The target was a bacterial tetratricopeptide repeat protein, or possibly one domain of it: MKATTLNQVVAITFMAIYGHGNLVLASEPNSLDESIHALQAEWARIYYQIPDHELQEDAVDILADQAHVLTAEFPNRAETLIWEGIILSTSASINGGISALGKVKKARSLFEAALEIDDQALQGSAYTSLGSLYYQVPGWPIAFGDNDKAEKLLKKALTINPTGIDPNYFYGDFLVEEGRTDEARSHFQKALSAPDRPGRSLADKGRRQEIKAALEELD

The starting design was a 69-residue minibinder: MPSESEARRLLRRALRDPREYHFERAPDGYYYVYDDDGDLYTYRLPDGADPFDADNYDFVDYFPFRLKI

In silico complex, binder last:
């Protein structure tokens, strides 16, 4: 009785100590949504607000490690695969160098895995991200660049999210690369009219500046 | 975009110091060189050509890995 009572008291006491509504702080991970929002906020800070290139390089590599841990914590969720892929692509762009090819190849695999799990995740952003890699990396034999694949993926993103800032921006930028200037202008104008993304004001501001610059280049 | 003469000067440096420039042989007679900025230059050596003569290589492509994300 005393040993059984002690075990029950410890269990009740443990529950009462953690009793502000949840099994709490030390034992409760962030939700997927909270974790993705944290990655998104830090990514935007790194991409748009760090002026020192060496500090930016270090910060994005730390964020890539954090995103990889998050993918392991949520092994069947497209959202973490997408954001790890985005951050690896960002690291390839910021750091460059001998590892950049490996980073973009890994990012492609992450986006492909995300599409297999849920191609609607994050309003189809895996299609935008994968499509944007296909028109921006070198073609065979250096890498996997393929403009026909890029257009198919970017158009698929637009069928899922026709008014979104990023699917319109990246399809517009692809169209510039193809010399399809009038179509590009139309998509950049749609991107500027896109609704604000809740909790992503820094990223939306930075992207809108890039879209305005792209439109000015077309004029 | 680098000129052919800029790419050939880089290749001459890479042939003298392959570890410094990460000089790598790739499939199908392609060769990779990374410059001081980490930008990738690619070259092709025709079959039978002397691999120690930079003038035998064709400059193929340049990739700075400056991606829009």
């Amino acid at each position: 009785m005393k040993a059984t009572t002690l075990n029950q008291v410890v269990a009740i006491t443990f529950m009462a100590i953690y009793g502000h509504g949840n099994l709490v702080l030390a034992s409760e991970p962030n939700s997927l949504d909270e974790s993705i929002h944290a990655l998104q906020a830090e990514w935007a800070r790194i991409y748009y607000q760090i002026p020192d290139h060496e500090l930016q390089e270090d910060a994005v590599d730390i964020l890539a490690d954090q995103a990889h841990v998050l993918t392991a914590e949520f092994p069947n969720r497209a959202e973490t695969l997408i954001w790890e892929g985005i951050i690896l692509s960002t690291s390839a762009s910021i750091n460059g160098g001998i590892s950049a090819l490996g980073k973009v190849k890994k990012a492609r695999s992450l986006f492909e895995a995300a599409l297999e799990i849920d191609d609607q995740a994050l309003q189809g952003s895996a299609y935008t991200s994968l499509g944007s890699l296909y028109y921006q990396v070198p073609g065979w034999p250096i890498a996997f660049g393929d403009n026909d694949k890029a257009e198919k993926l970017l158009k698929k993103a637009l069928t899922i999210n026709p008014t979104g800032i990023d699917p319109n921006y990246f399809y517009g930028d692809f169209l510039v690369e193809e010399g399809r200037t009038d179509e590009a202008r139309s998509h950049f104008q749609k991107a500027l009219s896109a609704p604000d993304r809740p909790g992503r004001s820094l990223a939306d501001k930075g992207r809108r500046q890039e879209i305005k610059a792209a439109l000015e280049e077309l004029d | 975009m680098p000129s052919e003469s800029e790419a050939r000067r880089l290749l001459r440096r890479a042939l003298r110091d392959p570890r410094e420039y990460h000089f790598e042989r790739a499939p199908d007679g392609y060769y990779y060189v990374y410059d001081d900025d980490g930008d990738l230059y690619t070259y092709r050596l025709p079959d039978g050509a002397d691999p120690f003569d930079a003038d035998n290589y064709d400059f193929v492509d340049y990739f700075p890995f400056r991606l829009k994300i």

The site combined a helical surface with neighboring loops. On the helical side, target W43, Y47, S89, T90 and R207 received the binder's C-terminal I69, while target S93, Q136 and D173 met binder L67 and K68. Target A100 and L101 lay against binder F65. The target loop carrying G97 and I98 faced binder H22, Y34 and G38, and the largely nonpolar loop from V137 to I142 faced binder Y30, T42 and F63.

Nothing was measured in the laboratory; all structures and effects on binding were computed predictions. Each candidate carried one change and was compared with the parent sequence, the best design up to that point.

K68P, in the binder's C-terminal loop, weakened the modelled interaction. K68 had formed a salt bridge with target D173 and a backbone hydrogen bond to target Q136, whereas the proline variant could not be placed reliably on the target. Proline removes the charge and the amide hydrogen and restricts the backbone, any of which may have contributed.

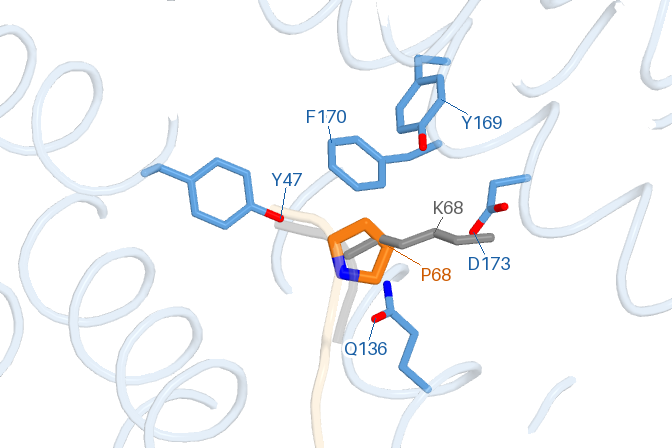
K68P, with the old side chain in gray, the new one in orange, and target Y47, Q136, Y169, F170 and D173 in blue. Here and below, any dashes link polar atoms that lie close in one sampled model; the text follows the consensus of the predictions, so the two can differ.

F63E, in the fourth strand, left the modelled interaction about as strong as before. The phenylalanine ring had rested on target V137 and P138, but glutamate found no lasting partner and the binder shifted. Binder H22, Y30 and Y34 lost contact with target I98, P141 and G97, respectively, while Y34 reached target I142. The change was not kept.

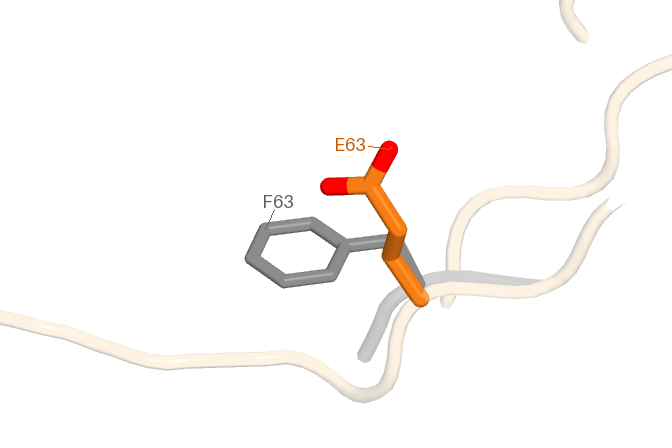
F63E, with the old binder laid onto the new pose and no target residue near enough to be drawn.

With F63N, the predicted strength was again essentially unchanged, and F63 stayed. Asparagine only grazed target P138, and binder Y30, G38 and T42 lost their contacts. However, binder P27 now met target W140 and P141, and binder D28 also met P141, which may have offset the losses.

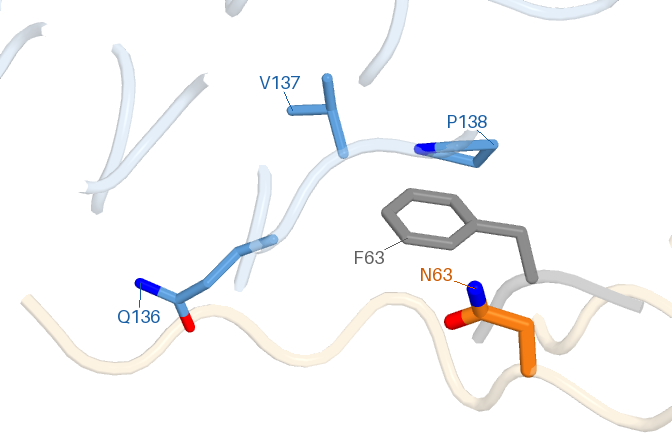
F63N beside target Q136, V137 and P138.

I69L, at the C terminus, made no appreciable difference to the modelled interaction and was not adopted. Leucine kept the backbone hydrogen bonds to target Y47 and R207 and still lay against Y47, S89 and T90, though no longer W43. Elsewhere, binder F63 gained contact with target I142. The site appeared to accept either branching pattern.

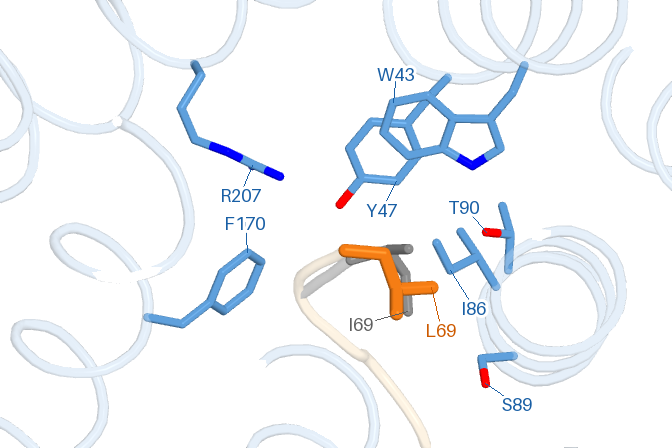
I69L among target W43, Y47, I86, S89, T90, F170 and R207.

The K68R candidate roughly matched the parent sequence in predicted strength. Arginine preserved the backbone hydrogen bond to target Q136 and the salt bridge with D173, as suits a cation facing an acidic patch. It also leaned on Q136 and paired with target E177, but these additions brought no evident benefit, and lysine was retained.

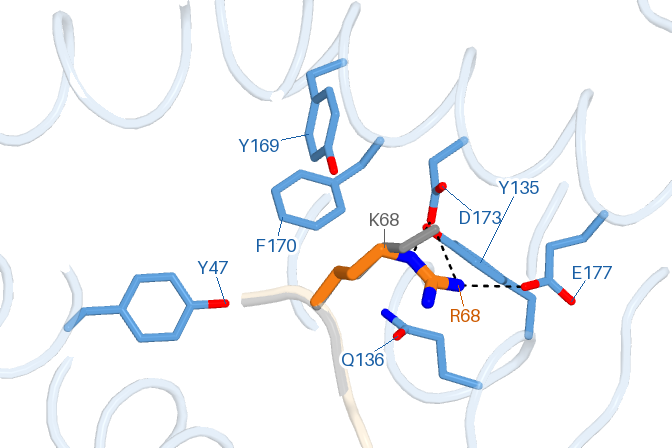
K68R near target residues including Q136, D173 and E177.

G38S, in the third strand, neither strengthened nor weakened the modelled interaction noticeably. Glycine had made a backbone-to-backbone hydrogen bond with target G97, which serine merely brushed. Binder H22 and Y34 also lost contact with target I98 and G97, respectively. This edge of the interface seemed to tolerate some loosening, and the parent sequence stood.

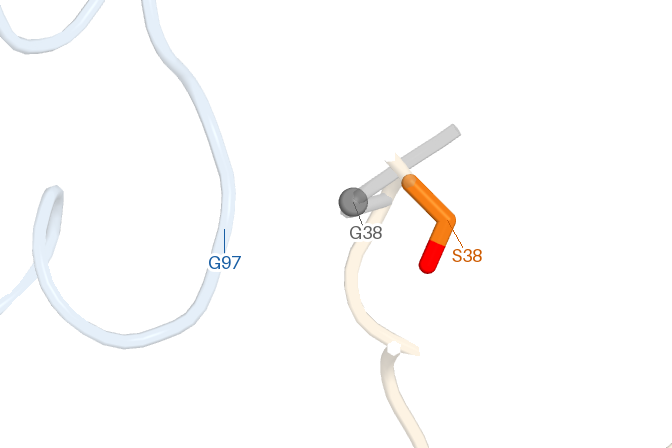
G38S next to target G97.

After E24W, in the first strand, the modelled interaction stayed about level. Neither glutamate nor tryptophan engaged the target consistently, so the large ring apparently had nothing to cover. Binder D28 gained contact with target P141, while the hydrogen bond between binder G38 and target G97 was lost. The change was set aside.

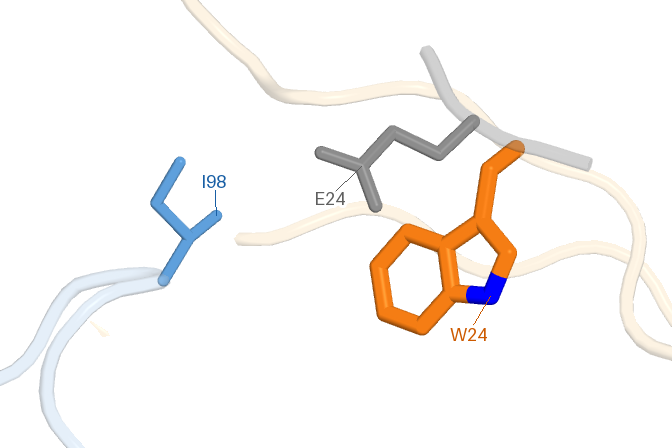
E24W shown with target I98.

I69V had little effect on predicted binding and was not carried forward. The shorter valine retained both the packing against target W43, S89 and T90 and the backbone hydrogen bonds to Y47 and R207. It exchanged packing against target Y47 for contact with I86.

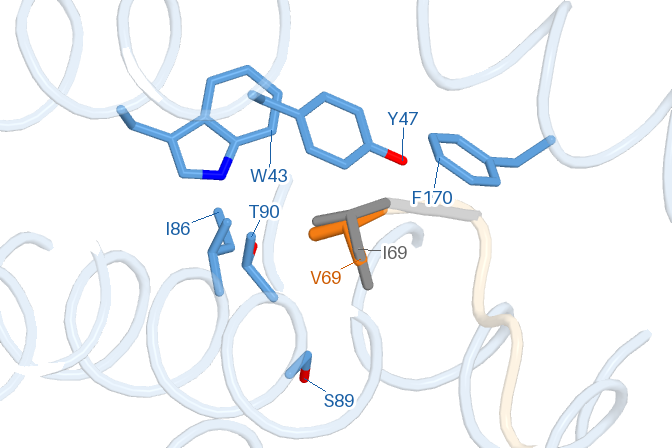
I69V among target W43, Y47, I86, S89, T90 and F170.

Predicted strength also held steady with I69S, leaving isoleucine in the parent sequence. Serine gave up contact with target W43 and S89, stayed against Y47 and T90, and added a hydrogen bond to T90. The backbone hydrogen bonds to target Y47 and R207 survived in every variant at this position, suggesting that they mattered more than a hydrophobic side chain.

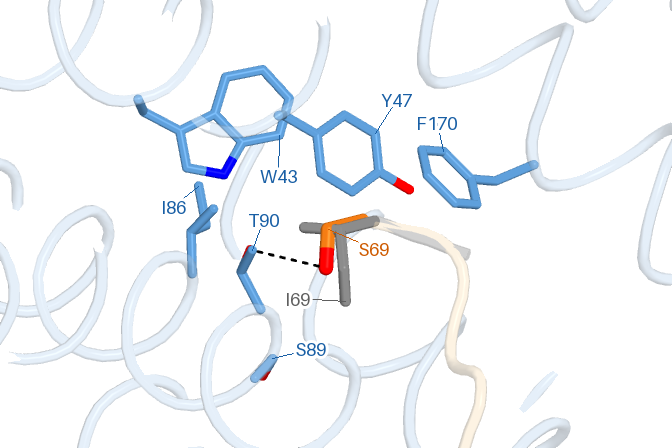
I69S among target W43, Y47, I86, S89, T90 and F170.

D61E, in the fourth strand, strengthened the modelled interaction and became part of the parent sequence. Aspartate had made only glancing contact with target I142, while glutamate lightly reached both P138 and I142. Its extra methylene may have fitted this nonpolar loop better at the same charge, although such faint contacts did not fully explain the gain.

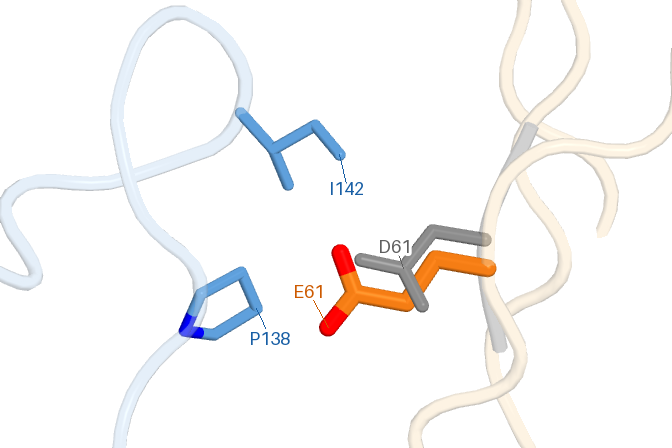
D61E beside target P138 and I142.

With L67A, in the C-terminal loop, the modelled interaction became far weaker. Leucine had sat against target S93 and Q136, with its backbone hydrogen-bonded to S93; the alanine variant yielded no dependable binding arrangement. Because alanine can make the same backbone bond, the likely cause was the loss of nonpolar bulk that seated the loop against the target helices.

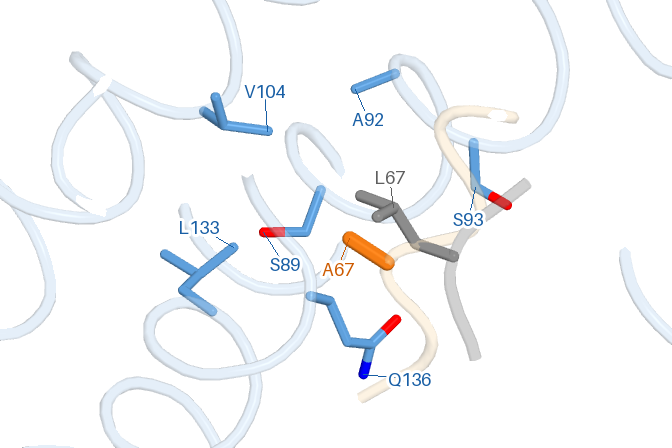
L67A among target S89, A92, S93, V104, L133 and Q136.

H22G, in a binder loop, gave a stronger modelled interaction and was carried forward with D61E. Histidine had lain against target I98, which glycine scarcely reached, so the contacts did not account for the improvement. Glycine may have relieved crowding or allowed a more favorable loop conformation.

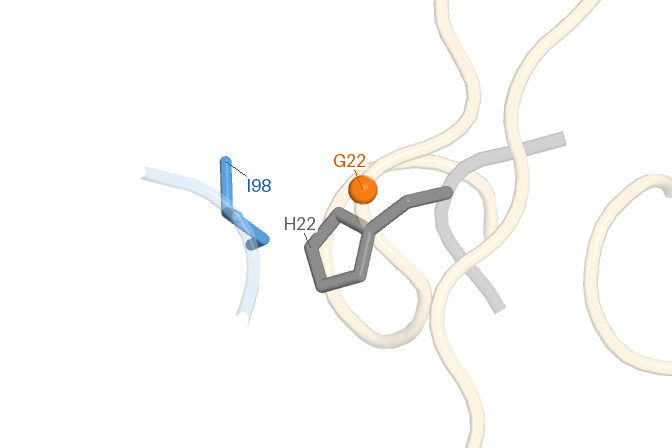
H22G next to target I98.

F65P, in the C-terminal loop, weakened the modelled interaction sharply. In the parent sequence, F65 covered target G96, A100 and L101 and made a backbone hydrogen bond to target S93. With proline, the binder's position became uncertain. Removing the aromatic ring from this nonpolar patch and constraining the backbone were both plausible causes, and this candidate could not separate them.

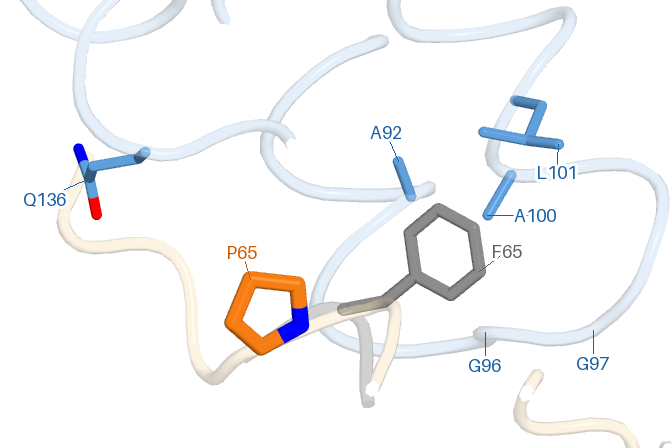
F65P among target A92, G96, G97, A100, L101 and Q136.

K68P, now made in the parent sequence carrying D61E and H22G, left the modelled interaction far weaker. Lysine had still been bonded to target Q136 through its backbone and to D173 through its charge, and proline again gave no trustworthy complex. Given the tolerance of arginine, the position probably needed a positive charge, an unconstrained backbone, or both.

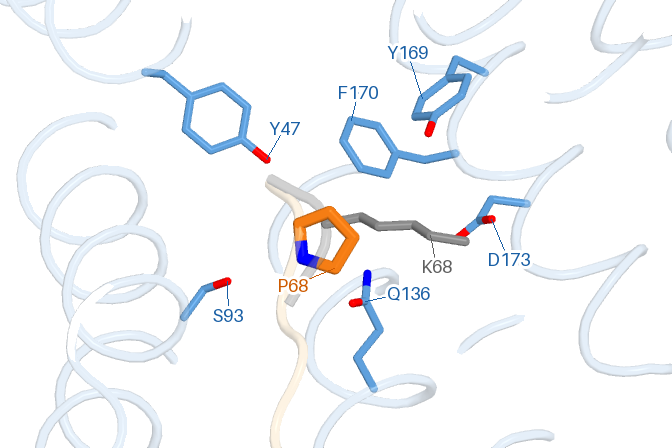
K68P near target Y47, S93, Q136, Y169, F170 and D173.

R66N, in the same loop, made the modelled interaction stronger and joined the parent sequence. Arginine and asparagine alike only skimmed target S93 and Q136, so the contacts offered no explanation. Asparagine readily adopts turn conformations and may have helped to position binder F65 and L67 on either side.

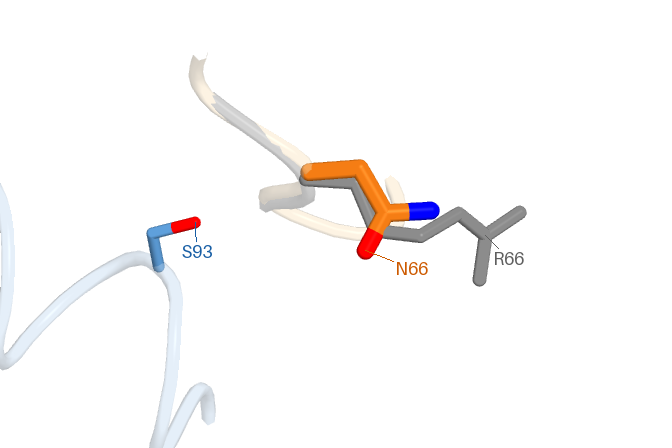
R66N beside target S93.

With D28A, in the loop between the first and second strands, the modelled interaction grew stronger, and the change was kept. Aspartate had hardly touched target W140, whereas alanine settled against both W140 and P141. A methyl group probably suited these rings better than a carboxylate, which is costly to withdraw from water.

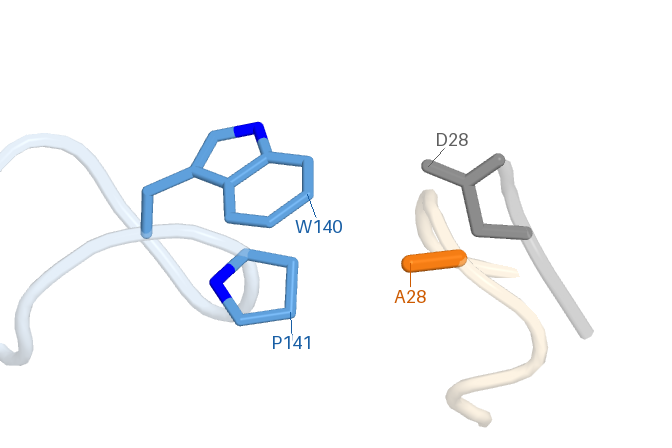
D28A beside target W140 and P141.

The best design overall combined H22G, D28A, D61E and R66N, and its confidently modelled interaction was far stronger than that of the starting design: MPSESEARRLLRRALRDPREYGFERAPAGYYYVYDDDGDLYTYRLPDGADPFDADNYDFVEYFPFNLKI

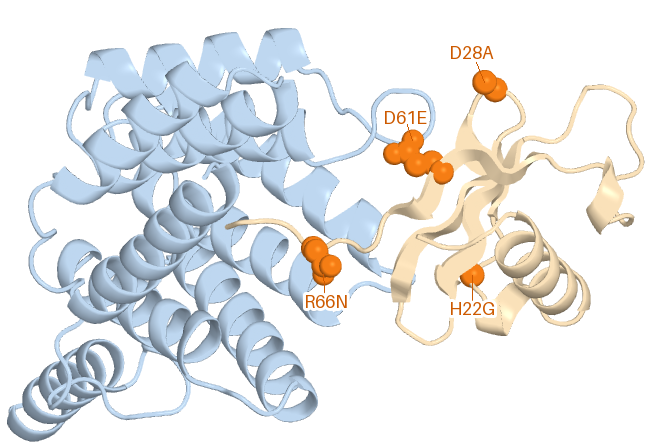
The final complex, with the target in pale blue, the binder in pale orange, and side chains that differ from the start as orange spheres.

Taken together, the predictions favored a binder anchored by its C-terminal loop. That meant an aromatic F65 over target A100 and L101, a bulky aliphatic L67 against target S93 and Q136, and lysine or arginine at position 68 facing target D173. The loop's backbone supplied hydrogen bonds to target S93, Q136, Y47 and R207. Position 69 accepted isoleucine, leucine, valine or serine, and position 63 tolerated polar replacements, with some rearrangement.

Around that anchor, the favored design laid Y30, Y32, Y34, L40 and T42 across the target's nonpolar loops and L101. The predictions preferred alanine to aspartate at binder position 28, against target W140 and P141, and glutamate to aspartate at 61, which in the final complex rested on target P138 and I142. They also preferred glycine at 22 and asparagine at 66, for reasons the contacts did not reveal. A tryptophan at 24 or an extra salt bridge from 68 offered no predicted gain, and the changes to avoid were proline at 65 or 68 and shortening L67 to alanine.